A minibinder for a Synechococcales LprI-like domain

The binder covers a mostly helical face of its target, where exposed tryptophan, valine and methionine side chains form a hydrophobic patch bordered by arginines and acidic residues. The target is a lysozyme inhibitor LprI-like N-terminal domain-containing protein from Synechococcales. All structures and binding outcomes here are computed, and none has been measured.

Target sequence: MLICRDAELTALDGELRAAFRRLQNDASFTEAQREALVEDQRRWVESMDQCWRAQERMRDCVKRSQRRRLQHLQTWEAVSPVKP

Starting binder, 70 residues: SDPLDELVDYLVEEALESGEYITEEEAGEVIMYIFYFQIYADIGDPKKSAEYLRKLLKVIRRVLRRKARG

Folding the sequences together gives this model.
Amino acid sequence: MLICRDAELTALDGELRAAFRRLQNDASFTEAQREALVEDQRRWVESMDQCWRAQERMRDCVKRSQRRRLQHLQTWEAVSPVKP
Amino acid sequence: SDPLDELVDYLVEEALESGEYITEEEAGEVIMYIFYFQIYADIGDPKKSAEYLRKLLKVIRRVLRRKARG
Repeated sequence: MLICRDAELTALDGELRAAFRRLQNDASFTEAQREALVEDQRRWVESMDQCWRAQERMRDCVKRSQRRRLQHLQTWEAVSPVKP
Repeated sequence: SDPLDELVDYLVEEALESGEYITEEEAGEVIMYIFYFQIYADIGDPKKSAEYLRKLLKVIRRVLRRKARG
């Protein structure tokens, strides 16, 4: 099975990027809120480094992270909830 | 519709369809690099985006040269 042709991974990628762009283009956000959104996305993208190195479980790691991130973006308020 | 995105998509598809000429590690790198290339462009970091595009193209070039040698 070709790891690179995972249909679910591709679909999650598309949905996640669309959700981020909708928030990024939301006219109701202040500049500070937009910067917070972008910084949070950057932190998430950087956290994916451990998945890409995981060889045998890379796809599962990526998809699990994408599903969690997509839900987070879909419920995003202009002020992101603080995590413990 | 963007010519660069279409070219990148074409090259990625060509590399991923290389059969035994692409390793599992290289396939993972291609997926990782295109992921970062696109997302860093989305968040407005063209330096990081370009860095991952260069890495992507290096892997693709290596795979396609191997395929061409047979």

The binder's second helix supplies most of the starting interface. Its Ile31, Met32, Phe35 and Tyr36 gather around target Trp52, while its Ile39 and Tyr40 cover target Val45. Farther along, binder Asp42 pairs with target Arg17 and Arg21, and binder Asp45, in a loop, with target Arg42. Each step mutates the current lead, the best binder so far.

In step 1, predicted affinity after Met32 to Lys and Ile43 to Phe stands below that of the starting binder. Met32 rests on target Trp52, and Ile43 against target Phe20, Gln41 and Arg42. The variant cannot be placed reliably, so its contacts are unknown. Either a charge on the hydrophobic patch or a bulky ring at position 43 could be responsible.

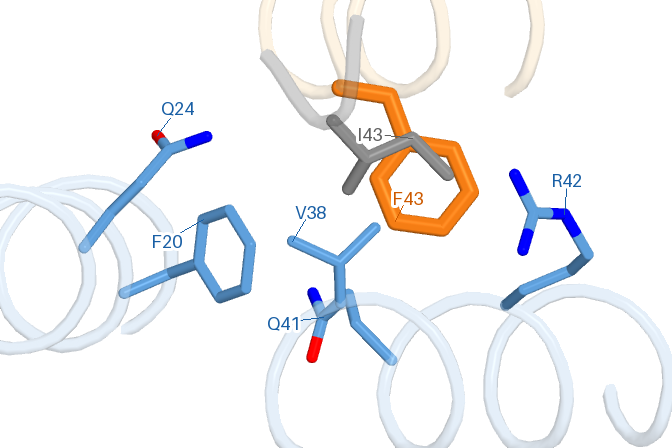
Ile43 to Phe near target Phe20, Gln41 and Arg42, with the old side chain gray, the new one orange and target residues blue. The close-ups each come from a single predicted structure, whose polar contacts are dashed; the text goes by what most predictions agree on, which may be fewer bonds.

With Glu13 to Asp and Gly28 to Arg in step 2, predicted binding goes up. On the binder's first helix, Glu13 only grazes target Arg5, whereas the shorter Asp forms a salt bridge with it. On the second helix, Arg28 reaches target Met58, where glycine has no lasting contact. Either gain may matter, and both mutations enter the current lead.

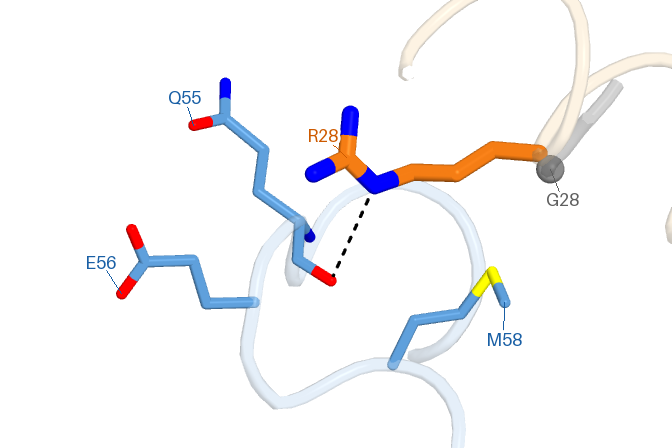
Gly28 to Arg beside target Gln55, Glu56 and Met58.

In step 3, Glu24 to Leu, Met32 to Trp and Tyr36 to Phe severely undermine the modelled interaction. Glu24 has no steady partner, but Met32 and Tyr36 both lie against target Trp52, and Tyr36 hydrogen bonds to it and to target Asp49. No dependable binding mode emerges for the variant. Losing the tyrosine hydroxyl while crowding position 32 is a plausible cause.

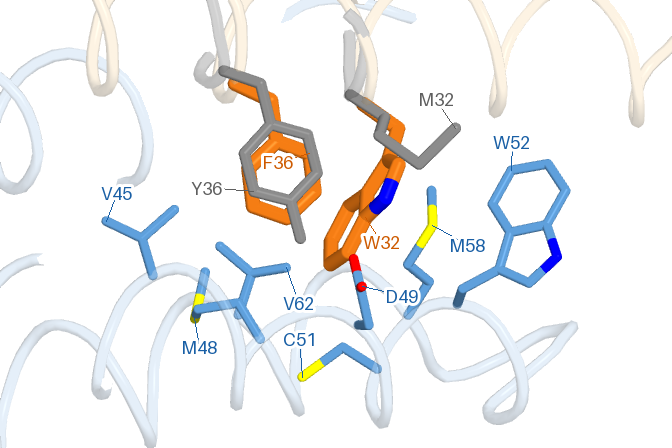
Tyr36 to Phe and Met32 to Trp around target Asp49 and Trp52.

In step 4, computed affinity after Asp13 to Gln, Met32 to Phe and Asp45 to Leu falls far below the current lead's. Phe32 still meets target Trp52, as methionine does. Gln13, however, lets go of target Arg5, and Leu45 merely leans on target Arg42. Both replace salt-bridging aspartates, so lost charge pairing probably outweighs a new contact between binder Ile31 and target Ile3.

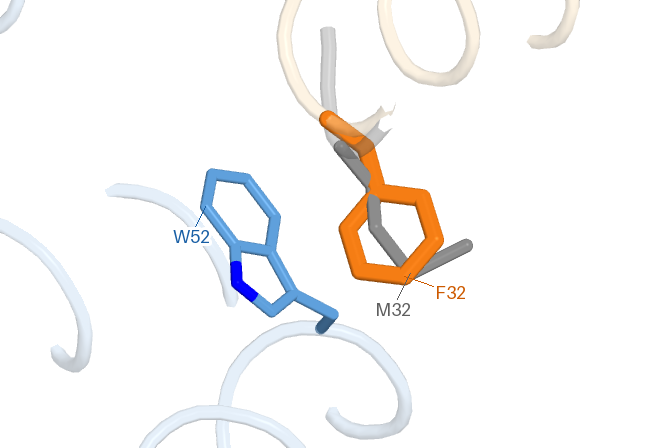
Met32 to Phe next to target Trp52.

With Glu24 to Leu, Tyr40 to Arg and Asp45 to His in step 5, predicted binding drops sharply, and the variant's position is uncertain. In the current lead, Tyr40 covers target Val45 and Asp45 pairs with target Arg42. Adding a positive side chain while removing an acid likely suits this arginine-rich edge poorly.

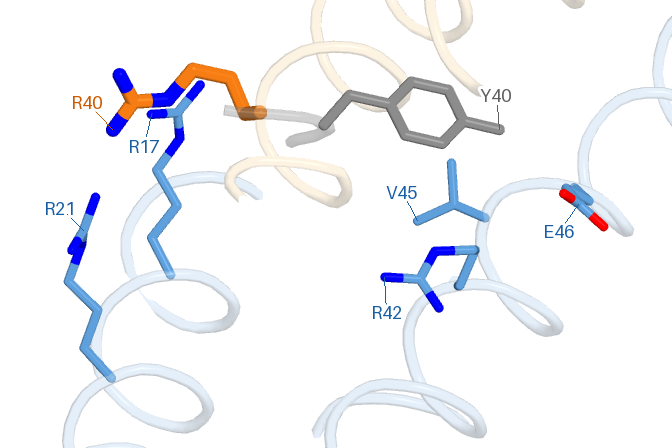
Tyr40 to Arg among target Arg42, Val45 and Glu46.

Owing to Glu24 to Asp, Tyr36 to Phe and Tyr40 to Leu in step 6, the modelled interaction is greatly weakened. Both tyrosines sit on target Val45, and Tyr36 also hydrogen bonds to target Asp49 and Trp52. Phenylalanine lacks the hydroxyl for those bonds and leucine offers a different shape, but without a trustworthy structure neither can be singled out.

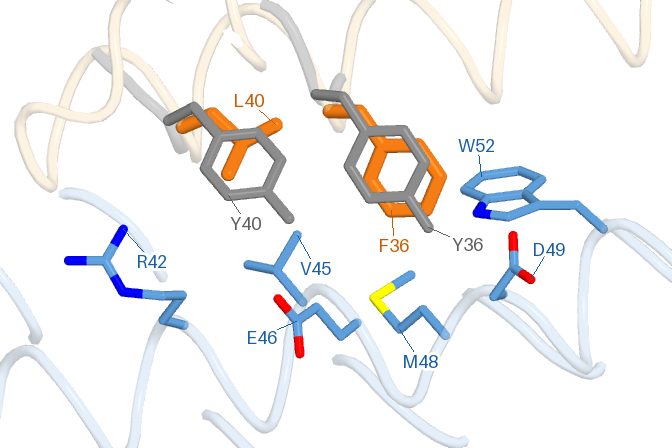
Tyr36 to Phe and Tyr40 to Leu near target Val45, Asp49 and Trp52.

In step 7, expected affinity after Glu17 to Val and Glu24 to Phe is lower than the current lead's. Position 17 loses its faint touch on target Leu2 and Ile3, while the previously unengaged position 24 finds target Gln55 and Glu56. The binder shifts, and its Phe35 leaves target Trp44 and Met48. The gain at the rim seems to come at the centre's expense.

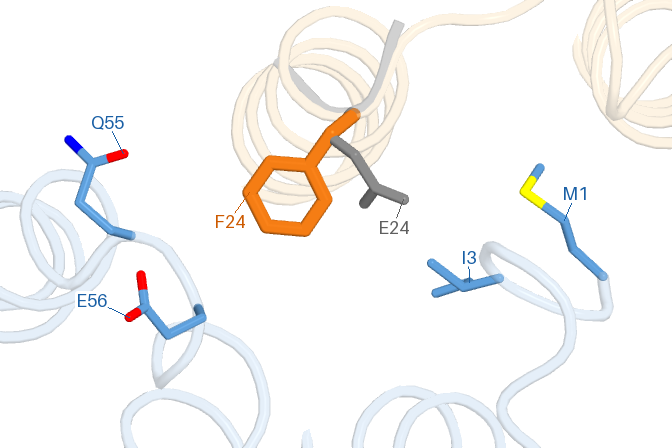
Glu24 to Phe with target Ile3, Gln55 and Glu56.

With Phe35 to His and Tyr36 to Met in step 8, computed binding goes down steeply. His35 hydrogen bonds to target Asp13 and stays on target Trp52, but gives up target Trp44 and Met48. Met36 keeps only the contact with target Val45, and binder Ile39 also parts from target Trp44. A new polar bond apparently cannot repay the lost packing and tyrosine hydrogen bonds.

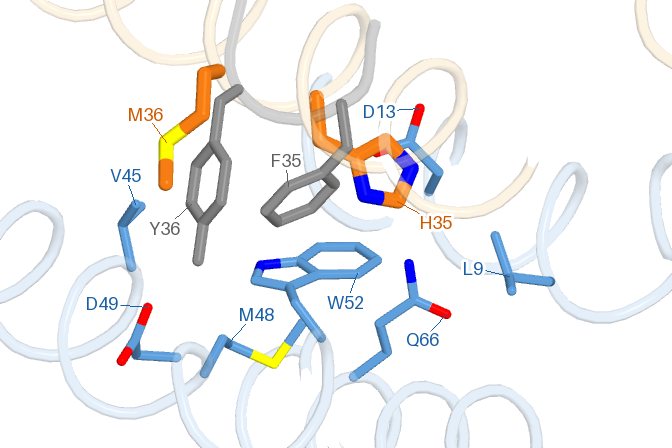
Phe35 to His and Tyr36 to Met facing target Asp13, Val45, Met48 and Trp52.

In step 9, Ile39 to Val, Tyr40 to Phe and Asp45 to Pro badly undermine the predicted interaction, leaving no credible placement. Ile39 normally touches target Trp44 and Val45, with Tyr40 also on the latter. Valine shortens that reach, while proline removes the acid facing target Arg42 and restricts the loop's backbone. Any of the three mutations could contribute.

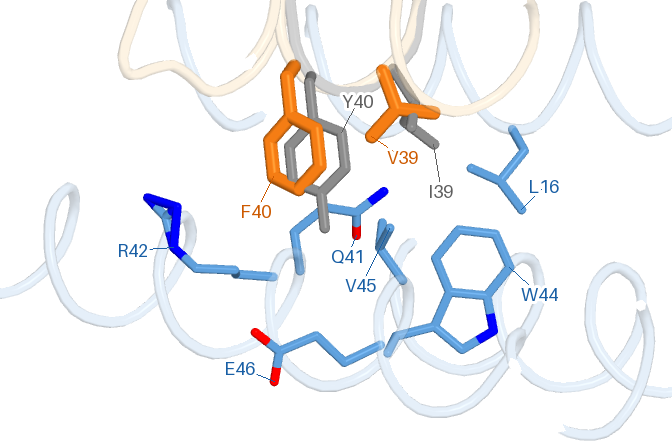
Ile39 to Val and Tyr40 to Phe by target Trp44, Val45 and Glu46.

In step 10, predicted affinity after Arg28 to Met, Ile34 to Leu and Ala41 to Lys stands above the current lead's. Met28 keeps the contact with target Met58 and adds target Arg59, perhaps because a neutral chain approaches it more easily than another arginine. Position 34 still only brushes target Arg5, and position 41 remains unengaged. Elsewhere, binder Glu24 pairs with target Arg59 and binder Met32 meets target Val62, while target Trp52 trades packing with binder Phe35 and Tyr36 for binder Glu29. All three mutations are carried forward.

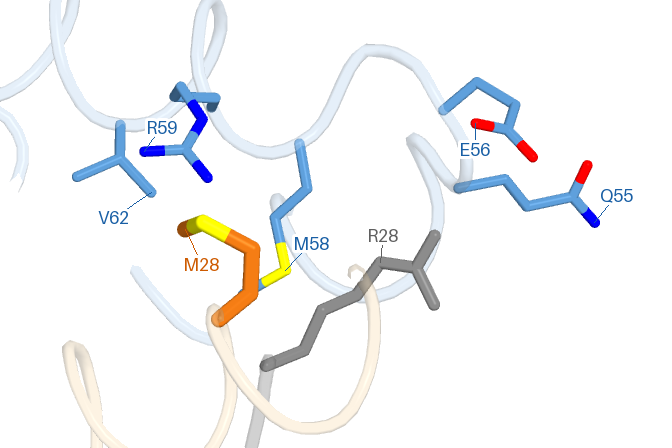
Arg28 to Met alongside target Met58, Arg59 and Val62.

With Leu16 to Glu, Asp42 to Gly and Asp45 to Asn in step 11, modelled binding plunges. Binder Leu16 lies on target Cys4 and Arg5, and the two aspartates bridge to target Arg17, Arg21 and Arg42. The variant has no reliable fit to inspect, but removing both acids is a likely cost, and glycine may also loosen the helix.

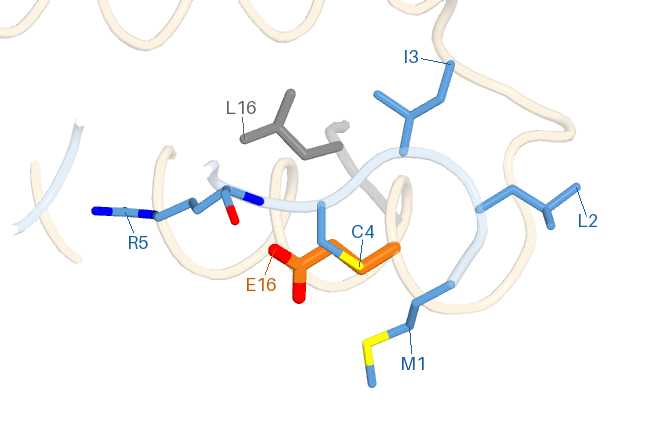
Leu16 to Glu near target Cys4 and Arg5, with the variant overlaid on the earlier design's pose.

In step 12, computed affinity after Asp13 to Gln, Leu16 to Trp and Glu24 to Val lies far below the current lead's. Gln13 loses the salt bridge to target Arg5, and Trp16 leaves that arginine too, retaining target Cys4. Val24 exchanges a salt bridge with target Arg59 for packing on target Ile3. As in step 4, releasing target Arg5 may be costly.

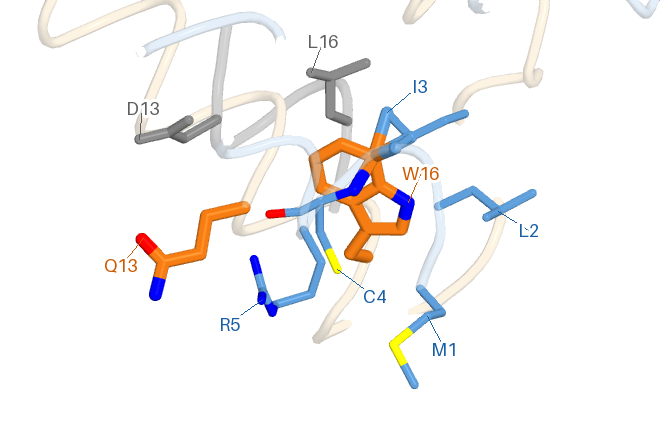
Leu16 to Trp and Asp13 to Gln near target Cys4 and Arg5, with the old binder overlaid on the new pose.

With Tyr21 to Glu and Gln38 to Arg in step 13, predicted binding stays about the same. Loop position 21 makes no steady contact either way. Arg38 lies against target Arg17, as glutamine does, and adds a salt bridge to target Asp13. Repulsion between the neighbouring arginines may cancel that gain. The current lead is unchanged.

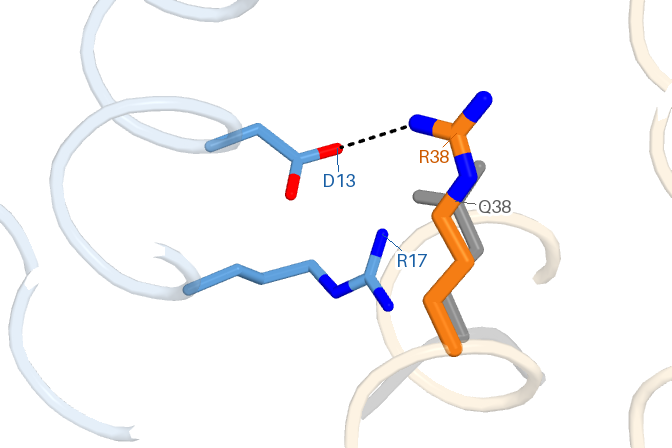
Gln38 to Arg with target Asp13 and Arg17.

Due to Asp9 to Ala, Glu17 to Asp and Ile43 to Gly in step 14, the modelled interaction is much weaker, and its geometry is unresolved. Glu17 scarcely reaches target Met1, so the other mutations are likelier causes. Alanine cannot keep Asp9's salt bridge to target Arg5, and glycine removes the side chain that sits against target Val38, Gln41 and Arg42.

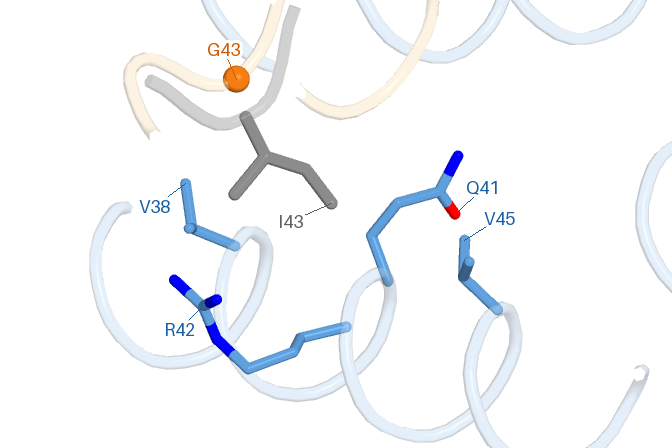
Ile43 to Gly by target Val38, Gln41 and Arg42, with the variant overlaid on the earlier design's pose.

In step 15, expected affinity after Glu24 to Leu and Tyr33 to Leu falls below the current lead's. Leu24 swaps the salt bridge with target Arg59 for contact with target Ile3. Leu33 loses tyrosine's contact with target Trp52, and binder Glu29 comes off that ring as well. Thinner coverage of the tryptophan may explain the decline, though the two mutations are not separated.

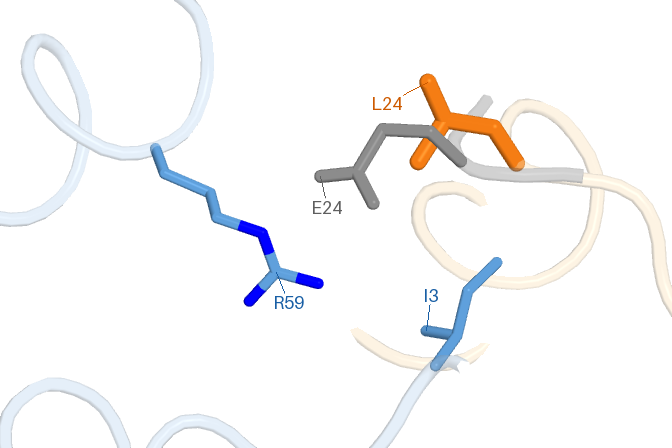
Glu24 to Leu with target Ile3 and Arg59.

With Ile31 to Leu, Ile39 to Thr and Asp42 to Tyr in step 16, predicted binding goes far down. Tyr42 touches target Arg17 and Phe20 and hydrogen bonds to target Gln41, but forfeits the aspartate's salt bridges. Thr39 keeps target Val45 and loses target Arg17. The binder shifts, and position 31, previously only lightly engaged, meets target Ile3. These new contacts appear to be poor substitutes for the charge pairing.

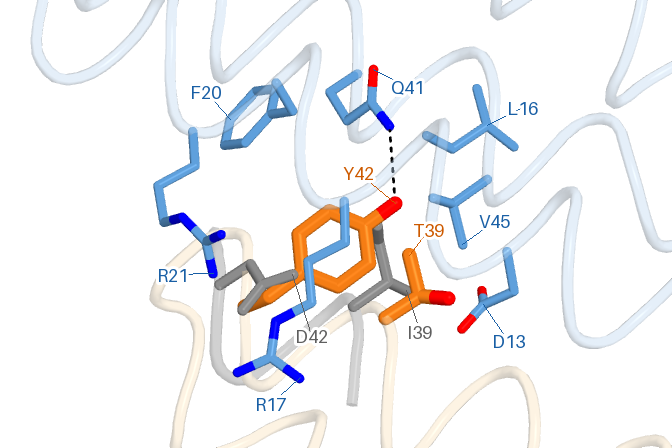
Asp42 to Tyr and Ile39 to Thr among target Arg17, Phe20, Arg21, Gln41 and Val45.

In step 17, Met28 to Glu, Ile31 to Glu and Tyr36 to Phe leave the computed interaction essentially undisturbed. Glu28 preserves methionine's packing and hydrogen bonds to the backbone of target Arg59, while Glu31 turns a glancing contact with that arginine into a salt bridge. Phe36 leaves target Val45 and Asp49 for target Met48, Trp52, Met58 and Val62. The hydroxyl is therefore dispensable in this setting, possibly because the new contacts compensate. None of these mutations is kept.

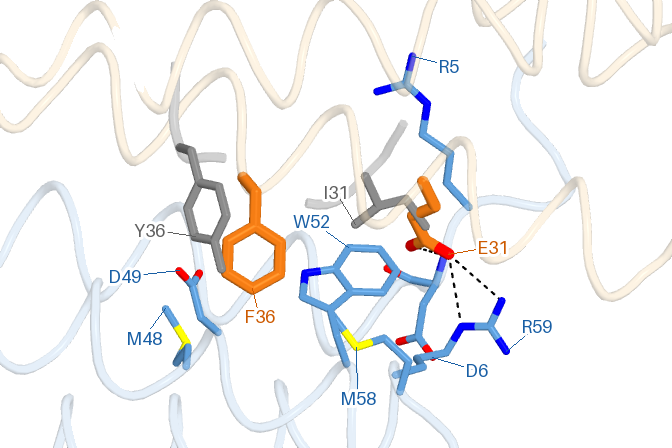
Tyr36 to Phe and Ile31 to Glu with target Asp6, Met48, Trp52 and Arg59.

In step 18, predicted affinity after Glu24 to Gln and Ile39 to His rises above the current lead's. His39 retains isoleucine's contacts with target Arg17 and Val45, adds target Leu16 and Trp44, and hydrogen bonds to target Asp13. A ring with polar nitrogens seems well matched to this partly hydrophobic, partly charged site. Binder Gln24 gives up target Arg59 for target Ile3, and binder Phe35 returns to target Trp52. Both mutations are kept and share the credit.

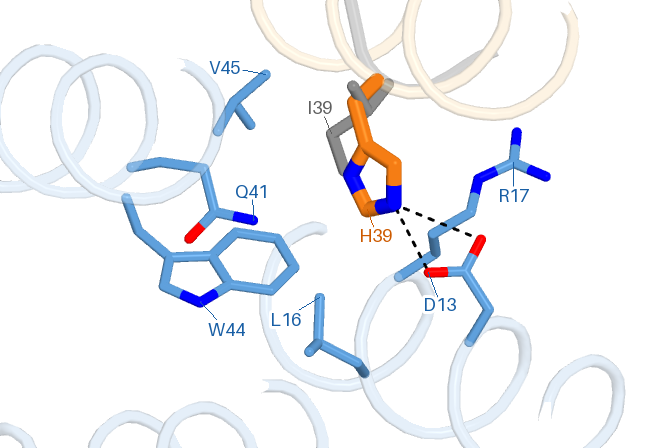
Ile39 to His among target Asp13, Leu16, Arg17, Trp44 and Val45.

With Met28 to Gln and Tyr40 to Glu in step 19, modelled binding holds roughly level. Gln28 stays on target Met58 and adds a hydrogen bond to the backbone of target Trp52. Glu40 loses tyrosine's hydrogen bond to target Glu46 and most of its contact with target Val45. Gain and loss may balance, or both may be minor, and the current lead stays.

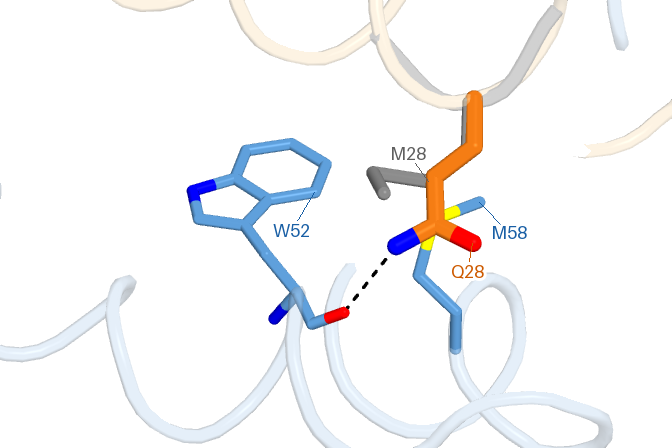
Met28 to Gln beside target Trp52 and Met58.

The best design overall comes from step 18 and is predicted to bind far better than the start, with a confidently modelled interface. It carries Glu13 to Asp, Glu24 to Gln, Gly28 to Met, Ile34 to Leu, Ile39 to His and Ala41 to Lys.

Final binder: SDPLDELVDYLVDEALESGEYITQEEAMEVIMYLFYFQHYKDIGDPKKSAEYLRKLLKVIRRVLRRKARG

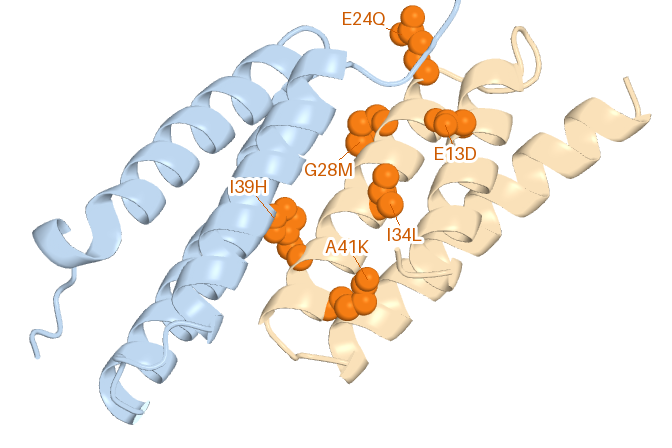
The final complex, with the target pale blue, the binder pale orange and side chains that differ from the start as orange spheres.

The predictions favor a binder that covers the hydrophobic patch around target Trp44, Val45, Met48 and Trp52 and offers acids to the flanking arginines. Because the mutations come in groups, each preference is an inference. At the centre, the favored binder residues are a flexible Met32, an aromatic Phe35, and Tyr36 and His39, whose rings both pack and hydrogen bond. Binder position 28 suits a side chain long enough to reach target Met58. At one end, binder Asp42 and Asp45 answer target Arg17, Arg21 and Arg42. At the other, binder Asp9, Asp13 and Leu16 hold target Arg5.

The predictions disfavor removing those aspartates, placing lysine or an aromatic ring at binder position 32, shrinking position 39, or replacing Ile43 with glycine or phenylalanine. Every variant with a hydrophobic residue at binder position 24 also fares worse. Binder Tyr36 and Tyr40 can each be replaced without a predicted loss, but only in variants that gain polar contacts elsewhere.